Mutating a minibinder against a keratin-associated protein 9-1-like target

A leucine projected from one strand of the target, offering a hydrophobic side chain beside a stretch of backbone available for hydrogen bonding. The target was keratin-associated protein 9-1-like from Obtectomera, possibly a single domain of it, and the binder was a 93-residue miniprotein. Every structure and outcome described here was predicted, and none was measured.

Target sequence: MEVSTVGDLSTVECYGPFCTAACDGVTNVCMSKCVGRSCEALCRSTSCVTFGMGTVSTSSCLGHACFANCTGEGCISLCEGTGCAAECHAIKCQAHCAGADCDSRCFGGLCKHTTSGKND

Starting binder sequence: SKVIRIDFHARTGIVEVYVNGRLVRVFHFEEWLRENPELRREFERRERELEREIRKSEKRYRKKLERFLRENPNSRLVMFLFLVTHLQILRMQ

Computed backbone of the complex, before any changes:
Amino acid sequence: MEVSTVGDLSTVECYGPFCTAACDGVTNVCMSKCVGRSCEALCRSTSCVTFGMGTVSTSSCLGHACFANCTGEGCISLCEGTGCAAECHAIKCQAHCAGADCDSRCFGGLCKHTTSGKND
Amino acid sequence: SKVIRIDFHARTGIVEVYVNGRLVRVFHFEEWLRENPELRREFERRERELEREIRKSEKRYRKKLERFLRENPNSRLVMFLFLVTHLQILRMQ
């Protein structure tokens, strides 16, 4: 049996090009935030919020009702989980959600969004 | 690049701060606020600010934000955001 020592509430932030901020916990609430060109913010926990700030940044969350958001030209927000939400704000950004009752929205020229309601 | 992680342990009130994977600070949150009254006032101000922002923006993100906040006590969320902001100030030094 493996025991996690992750806190009840966590935040992970990274700054710099290609930086990665990742939060992974079984029972915790976490916010992951990245700032930089091509940075990545990732979160997998009971309650997740991710935020990517930068050109071609990626914001990805996995969990029930998680929320992924990004800004920066060409940024991508991804969420997976029942009731999750993904948003993006910039030219050519993408927002994708997968899960029952998920929602995705994009705001910006030439932006795209997709919704996959598979919950088998 | 620089990675900052803050873990708050609600049962004990202990905060752990990591920079690039290295534990650089451990303290008890309530003791920290008691030793820094100006930070305590700032924490309480931000708590009230957050409550107003939640009410103002709840219609736009209502379903998702309400679920997130329901699963996280308001005071803990405000404390979480306050610690992130304070750490950002330390980062600028």

The binder's first strand paired with the target's backbone from Asp8 to Tyr15, covering that leucine, Leu9, while its third and fourth helices lay against the target's surface. Each mutant was built from, and compared with, the best design so far, called the working design. All mutations were in the binder, and target residues are identified as such.

Mutant 1. Lysine 2 was changed to glutamate, arginine 5 to aspartate and phenylalanine 68 to histidine. Lys2 had paired with the backbone of target Tyr15, Arg5 had rested on target Val12, and Phe68 on target Ser47 and Val49. After these mutations, the binder was predicted to hold the target more loosely, and they were dropped. No reliable binding arrangement emerged. Two new acids near target Glu13, or a more polar ring at position 68, may have been responsible.

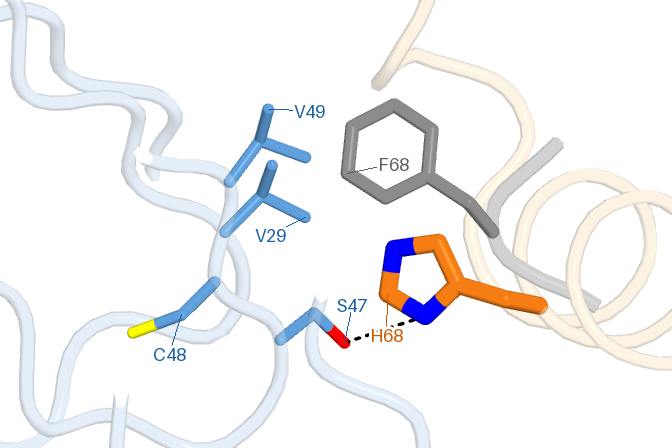
Phenylalanine 68 to histidine near target Val29, Ser47 and Val49, with the old side chain gray, the new one orange and target residues blue, as in all close-ups. Here and below, any dashes link polar atoms that lie close in one sampled model; a bond that most other predictions lack is treated as absent in the text.

Mutant 2. Histidine 9 was changed to serine and arginine 91 to lysine. His9 had lain against target Gly7, while Arg91 had no lasting contact. Probably, these mutations left the binder binding about as tightly, and they were not retained. Ser9 only grazed target Asp8, and Ala10 lost its hydrogen bond to that residue. New polar contacts from Arg5 and Arg60 may have compensated.

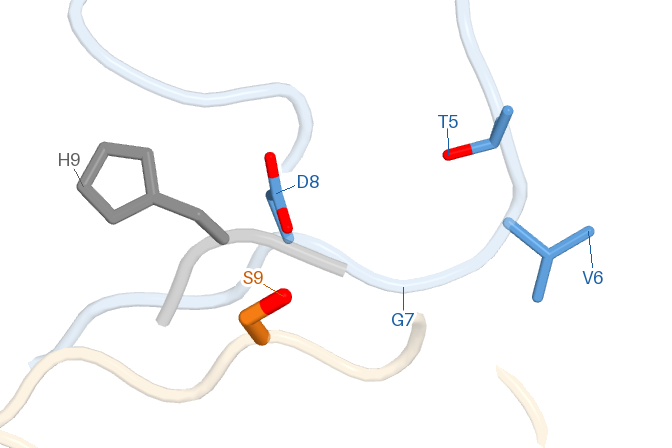
Histidine 9 to serine beside target Val6, Gly7 and Asp8.

Mutant 3. Isoleucine 4 was changed to asparagine and aspartate 7 to threonine. Ile4 had paired with the backbone of target Glu13, and Asp7 had hydrogen-bonded to target Ser10. The predicted outcome was a large loss of affinity, and the mutant was discarded. The complex could not be modelled with confidence. Asparagine favors strands less than isoleucine does and may have weakened the pairing, although the change at position 7 could also have mattered.

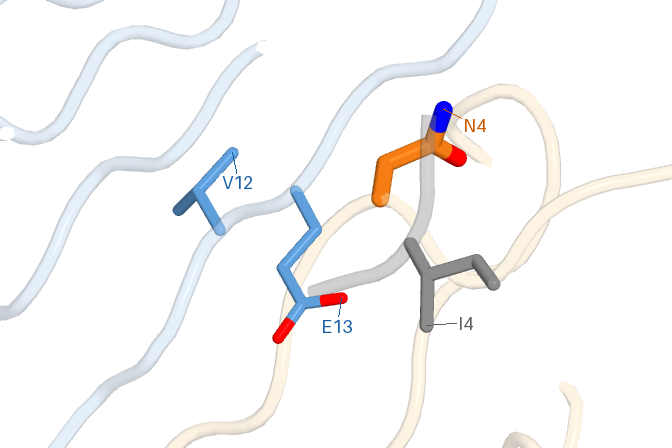
Isoleucine 4 to asparagine near target Val12 and Glu13, with the mutant overlaid on the earlier design's pose.

Mutant 4. Phenylalanine 8 was changed to tyrosine, glutamate 66 to tryptophan and proline 73 to glutamine. Phe8 had paired with the backbone of target Asp8 and Leu9 and covered the leucine's side chain; the other two had no stable contacts. With these mutations in place, the binder plausibly bound much better in the prediction, and it became the working design. Tyr8 kept the old contacts, while Trp66 settled on target Val49 and Phe67. Gln73 lay against target Phe51 and Met53, hydrogen-bonding to target Asn69 and, through backbone, to target Lys33. The binder shifted, giving up a few contacts, and its Arg70 formed a salt bridge with target Glu87. Wider coverage of the hydrophobic face likely helped, though no single mutation could be credited.

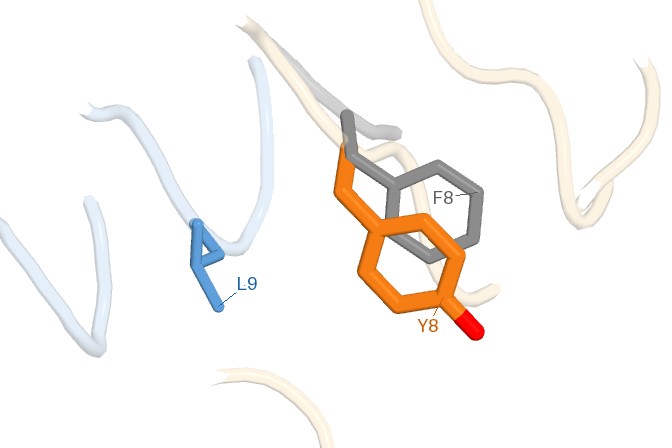
Phenylalanine 8 to tyrosine beside target Leu9.

Mutant 5. Histidine 9, which lay against target Gly7, was changed to arginine, and glutamate 51, which had no lasting contact, to isoleucine. Engineered into the working design, the mutations preserved predicted binding and were not carried forward. Arg9 merely brushed target Val6, Gly7 and Asp8, and Ile51 gained no partner, suggesting that both positions were peripheral.

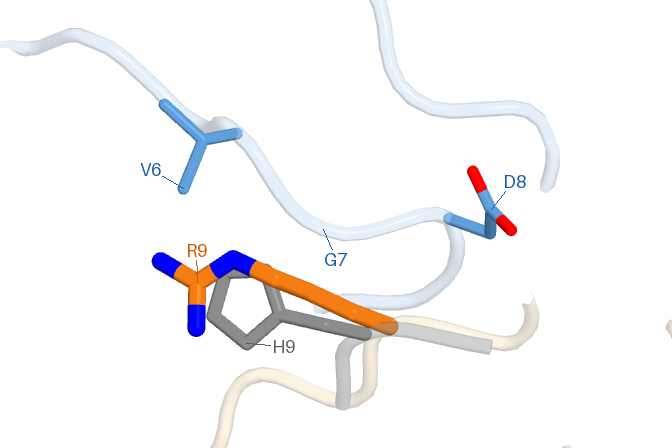
Histidine 9 to arginine beside target Val6, Gly7 and Asp8.

Mutant 6. Arginine 5 was changed to glutamine, histidine 9 to arginine and isoleucine 14 to threonine. Arg5 had rested on target Val12 and His9 on target Gly7; Ile14 had no steady partner. After these mutations, the binder was expected to hold on about as tightly, so the working design stood. Gln5 still covered target Val12, apparently needing no positive charge to do so, and Arg9 again made only glancing contacts.

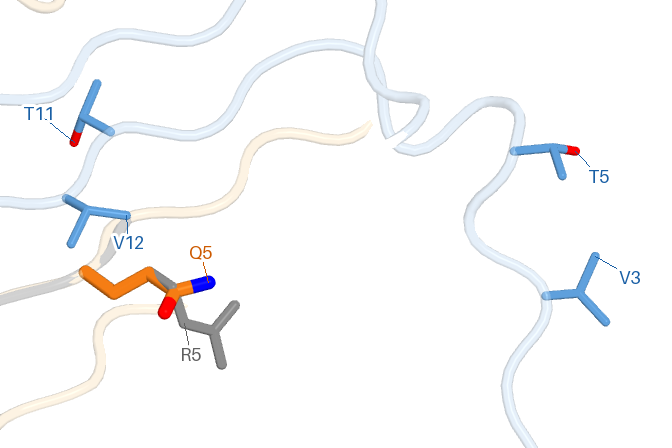
Arginine 5 to glutamine near target Thr11 and Val12.

Mutant 7. Isoleucine 4 was changed to alanine and alanine 10 to histidine. Ile4 had paired with the backbone of target Glu13, while Ala10 had touched target Asp8 and made a backbone hydrogen bond to it. These mutations probably left the binder binding far less tightly, and they were dropped. The backbone bonds survived, and His10 added a hydrogen bond to target Asp8, but the binder shifted and Arg62, Trp66 and Leu69 each lost a contact. As in mutant 3, removing the branched hydrophobic side chain at position 4 may have unsettled the strand.

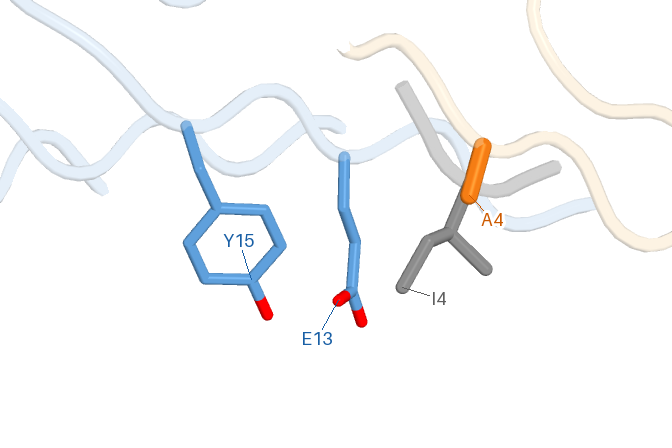
Isoleucine 4 to alanine near target Glu13 and Tyr15.

Mutant 8. Histidine 9 was changed to arginine and phenylalanine 82 to isoleucine. His9 had lain against target Gly7, and Phe82 had no stable contact. The predicted outcome was a gain of affinity, and this mutant became the working design. Arg9 only skimmed target Asp8, Ile82 found no partner, and Leu87 lost contact with target Leu9, so the contacts did not explain the gain. Arg9 had appeared in two neutral mutants, which hinted at an indirect effect of Ile82 without isolating it.

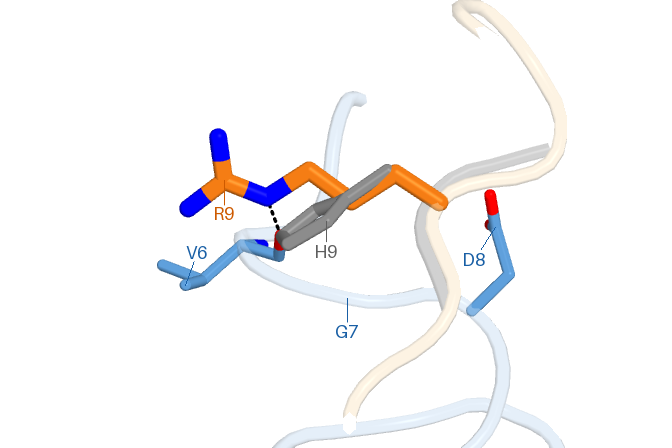
Histidine 9 to arginine near target Val6, Gly7 and Asp8.

Mutant 9. Glutamine 73 was changed to methionine, methionine 79 to asparagine and leucine 83 to aspartate. Gln73 had engaged target Lys33, Phe51, Met53 and Asn69. Met79 had covered target Met31 and Phe51, and Leu83 target Leu9 and Met31. With these mutations, the modelled binder plausibly bound much worse, and it was set aside. It adopted a different pose in which none of the new residues held a contact. Burying polar groups against a hydrophobic patch is costly and may have displaced the helix.

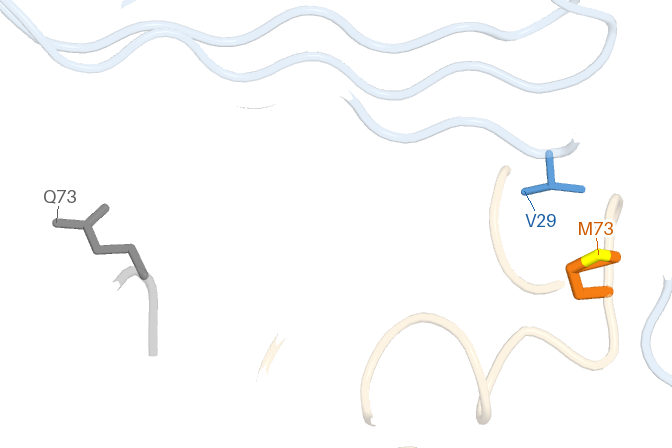
Glutamine 73 to methionine with target Val29, the earlier binder overlaid on the mutant's pose.

Mutant 10. Arginine 70 and methionine 79 were each changed to alanine, and leucine 87 to isoleucine. Arg70 had formed the salt bridge with target Glu87, Met79 had covered target Met31 and Phe51, and Leu87 had touched target Asp8 and Val29. Introduced into the working design, the mutations greatly loosened predicted binding and were discarded. Only a faint contact between Ala79 and target Met31 remained at these positions, and the binder shifted. The lost charge pair and the poorer hydrophobic fit could both have contributed.

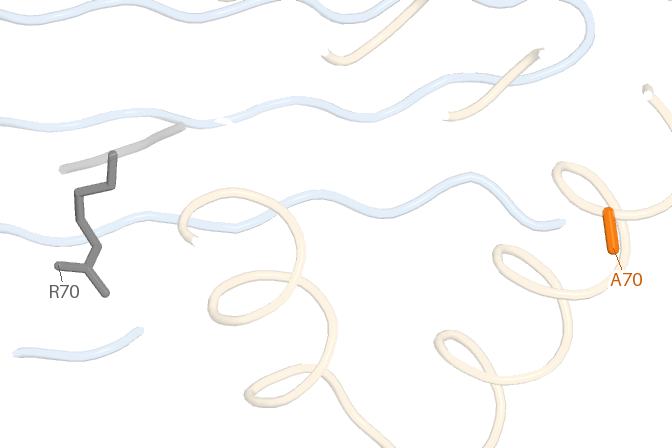
Arginine 70 to alanine, with the earlier binder overlaid on the mutant's pose and no target residue near enough to draw.

Mutant 11. Tyrosine 8 was changed to leucine and glutamine 73 to glutamate. Tyr8 had paired with target Asp8 and Leu9 and covered the latter, while Gln73 had engaged target Lys33, Phe51, Met53 and Asn69. After these mutations, the binder was predicted to hold on far more loosely, and they were not kept. Leu8 retained target Leu9 but lost the backbone bond to target Asp8, and Glu73 lost every contact as the binder shifted. Glutamate resembles glutamine in shape, but its charge and lack of a side-chain hydrogen-bond donor may have suited this partly hydrophobic spot poorly.

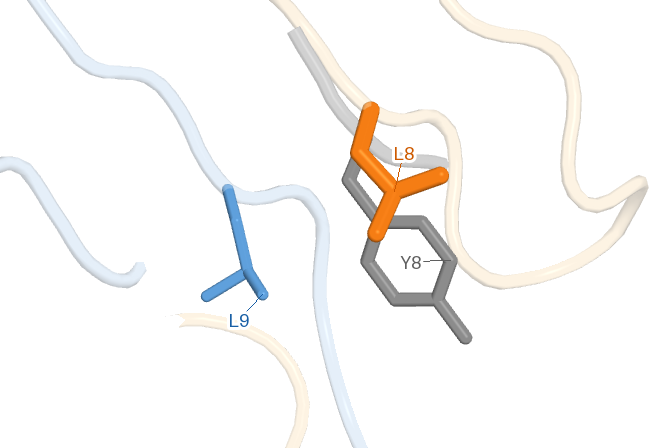
Tyrosine 8 to leucine beside target Leu9.

Mutant 12. Isoleucine 6 was changed to leucine, arginine 62 to histidine and leucine 83 to phenylalanine. Ile6 had paired with target Thr11, Arg62 had hydrogen-bonded to target Ser47 and touched target Ala65, and Leu83 had covered target Leu9 and Met31. Probably, these mutations left the binder binding much less tightly, and the working design stood. Leu6 kept its backbone bond, but His62 and Phe83 held no contacts in the shifted complex. Histidine may have been too short, or phenylalanine too bulky.

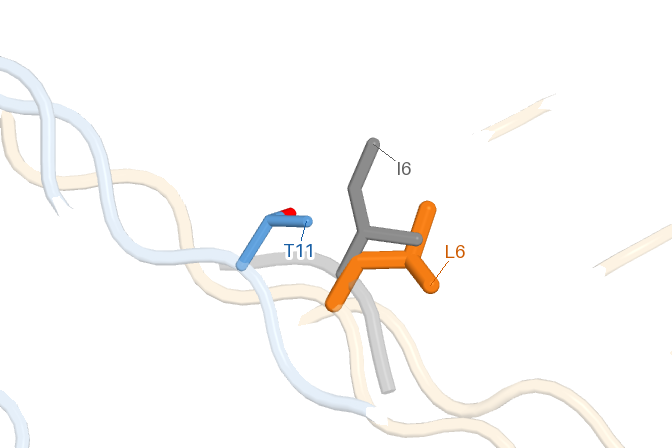
Isoleucine 6 to leucine beside target Thr11.

Mutant 13. Phenylalanine 80 was changed to leucine and leucine 83 to phenylalanine. Both had rested on target Leu9, and Leu83 also on target Met31. The predicted outcome was a large loss of affinity, and the pair was dropped. Leu80 scarcely reached target Leu9, whereas Phe83 touched target Leu9, Thr11, Val29, Met31 and Val49. Gln73 lost its hydrogen bond to target Asn69. The ring's wider reach may have reflected crowding, while the smaller Leu80 may have left a gap.

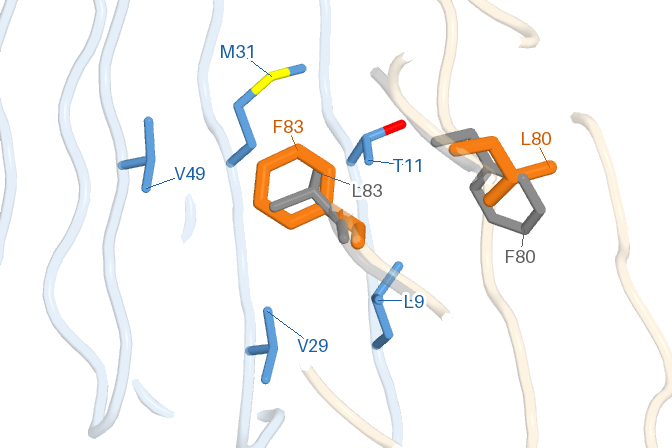
Leucine 83 to phenylalanine and phenylalanine 80 to leucine, with target Leu9, Thr11, Val29, Met31 and Val49.

Mutant 14. Valine 3 was changed to arginine and glutamine 73 to methionine. Val3 had only brushed target Val12, Glu13 and Cys14, whereas Gln73 had engaged target Lys33, Phe51, Met53 and Asn69. With these mutations in place, predicted binding was much worse, and they were discarded. Arg3 hydrogen-bonded to the backbone of target Thr20, but Met73 kept only target Phe51. Alongside mutants 9 and 11, this suggested that position 73 benefited from a neutral amide, although it was never mutated alone.

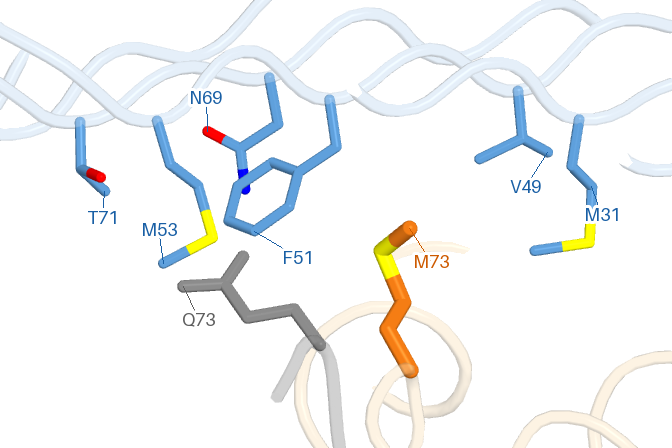
Glutamine 73 to methionine near target Phe51, Met53 and Asn69.

Mutant 15. Lysine 2 and arginine 70 were each changed to glutamate, and methionine 79 to isoleucine. Lys2 had paired with target Tyr15, Arg70 had bridged to target Glu87, and Met79 had covered target Met31 and Phe51. Engineered into the working design, the mutations greatly weakened computed binding and were not retained. Glu2 kept its backbone bond, Glu70 had no partner, and Ile79 exchanged target Phe51 for target Leu9 as the binder shifted. As in mutant 10, losing the salt bridge and methionine's long reach offered a likely explanation.

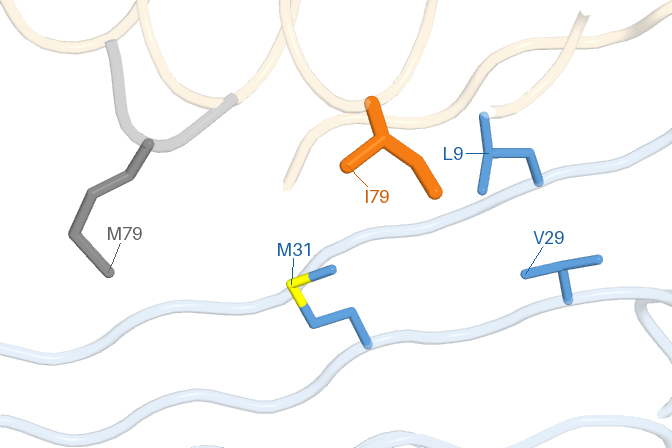
Methionine 79 to isoleucine with target Leu9, Val29 and Met31, the earlier binder overlaid on the mutant's pose.

Mutant 16. Isoleucine 6 was changed to threonine, arginine 11 to leucine and histidine 86 to isoleucine. Ile6 had paired with target Thr11, Arg11 had grazed target Asp8, and His86 had rested on target Val29 while hydrogen-bonding to target Ser47. After these mutations, the binder was expected to hold on far more loosely, and they were dropped. Thr6 kept its backbone bond, Leu11 had no partner, and Ile86 hardly touched target Val29. Arg9 gained a salt bridge with target Asp8, which apparently did not offset the lost hydrogen bonds of His86 and Ala10 or the separation of Met79 from target Met31.

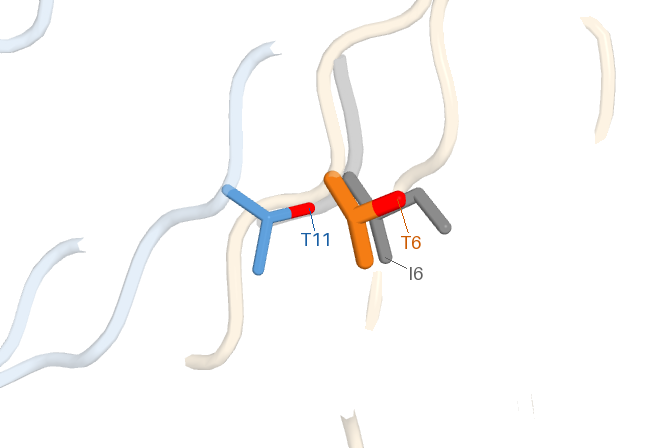
Isoleucine 6 to threonine beside target Thr11.

The best design overall was mutant 8, which carried Tyr8, Arg9, Trp66, Gln73 and Ile82. Its interface was modelled with confidence, and it was predicted to bind far better than the starting design.

Final binder sequence: SKVIRIDYRARTGIVEVYVNGRLVRVFHFEEWLRENPELRREFERRERELEREIRKSEKRYRKKLWRFLRENQNSRLVMFLILVTHLQILRMQ

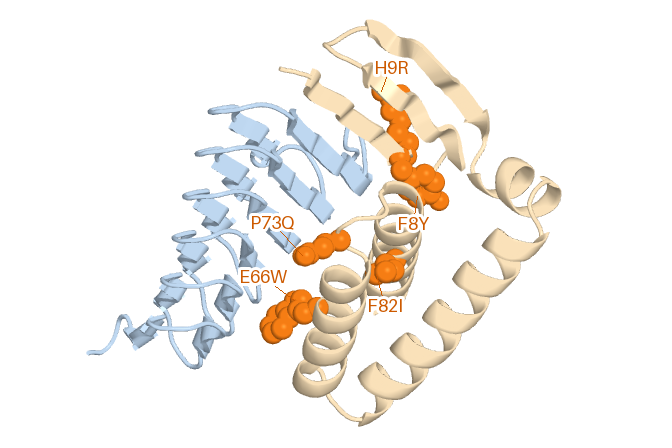
The final complex, with the target pale blue, the binder pale orange and side chains that differ from the start shown as orange spheres.

Because mutations were always combined, each preference remained an inference. The predictions favored a binder strand paired with the target from Asp8 to Tyr15, with isoleucine at binder positions 4 and 6 and an aromatic ring at position 8 over target Leu9. Positions 5 and 9 allowed some variation. Across the hydrophobic face formed by target Leu9, Met31, Val49, Phe51 and Phe67, they favored closely fitted nonpolar side chains: Trp66, Leu69, Met79, Phe80 and Leu83, with Leu87 nearby on target Val29. Around that face, they favored arginine at 70 opposite target Glu87, a neutral amide at 73 beside target Asn69, and the hydrogen-bonding Arg62 and His86 at target Ser47. They argued against small or polar replacements at positions 4 and 79, acids at 70, 73 or 83, and a bulky ring at 83, even when it touched more of the target.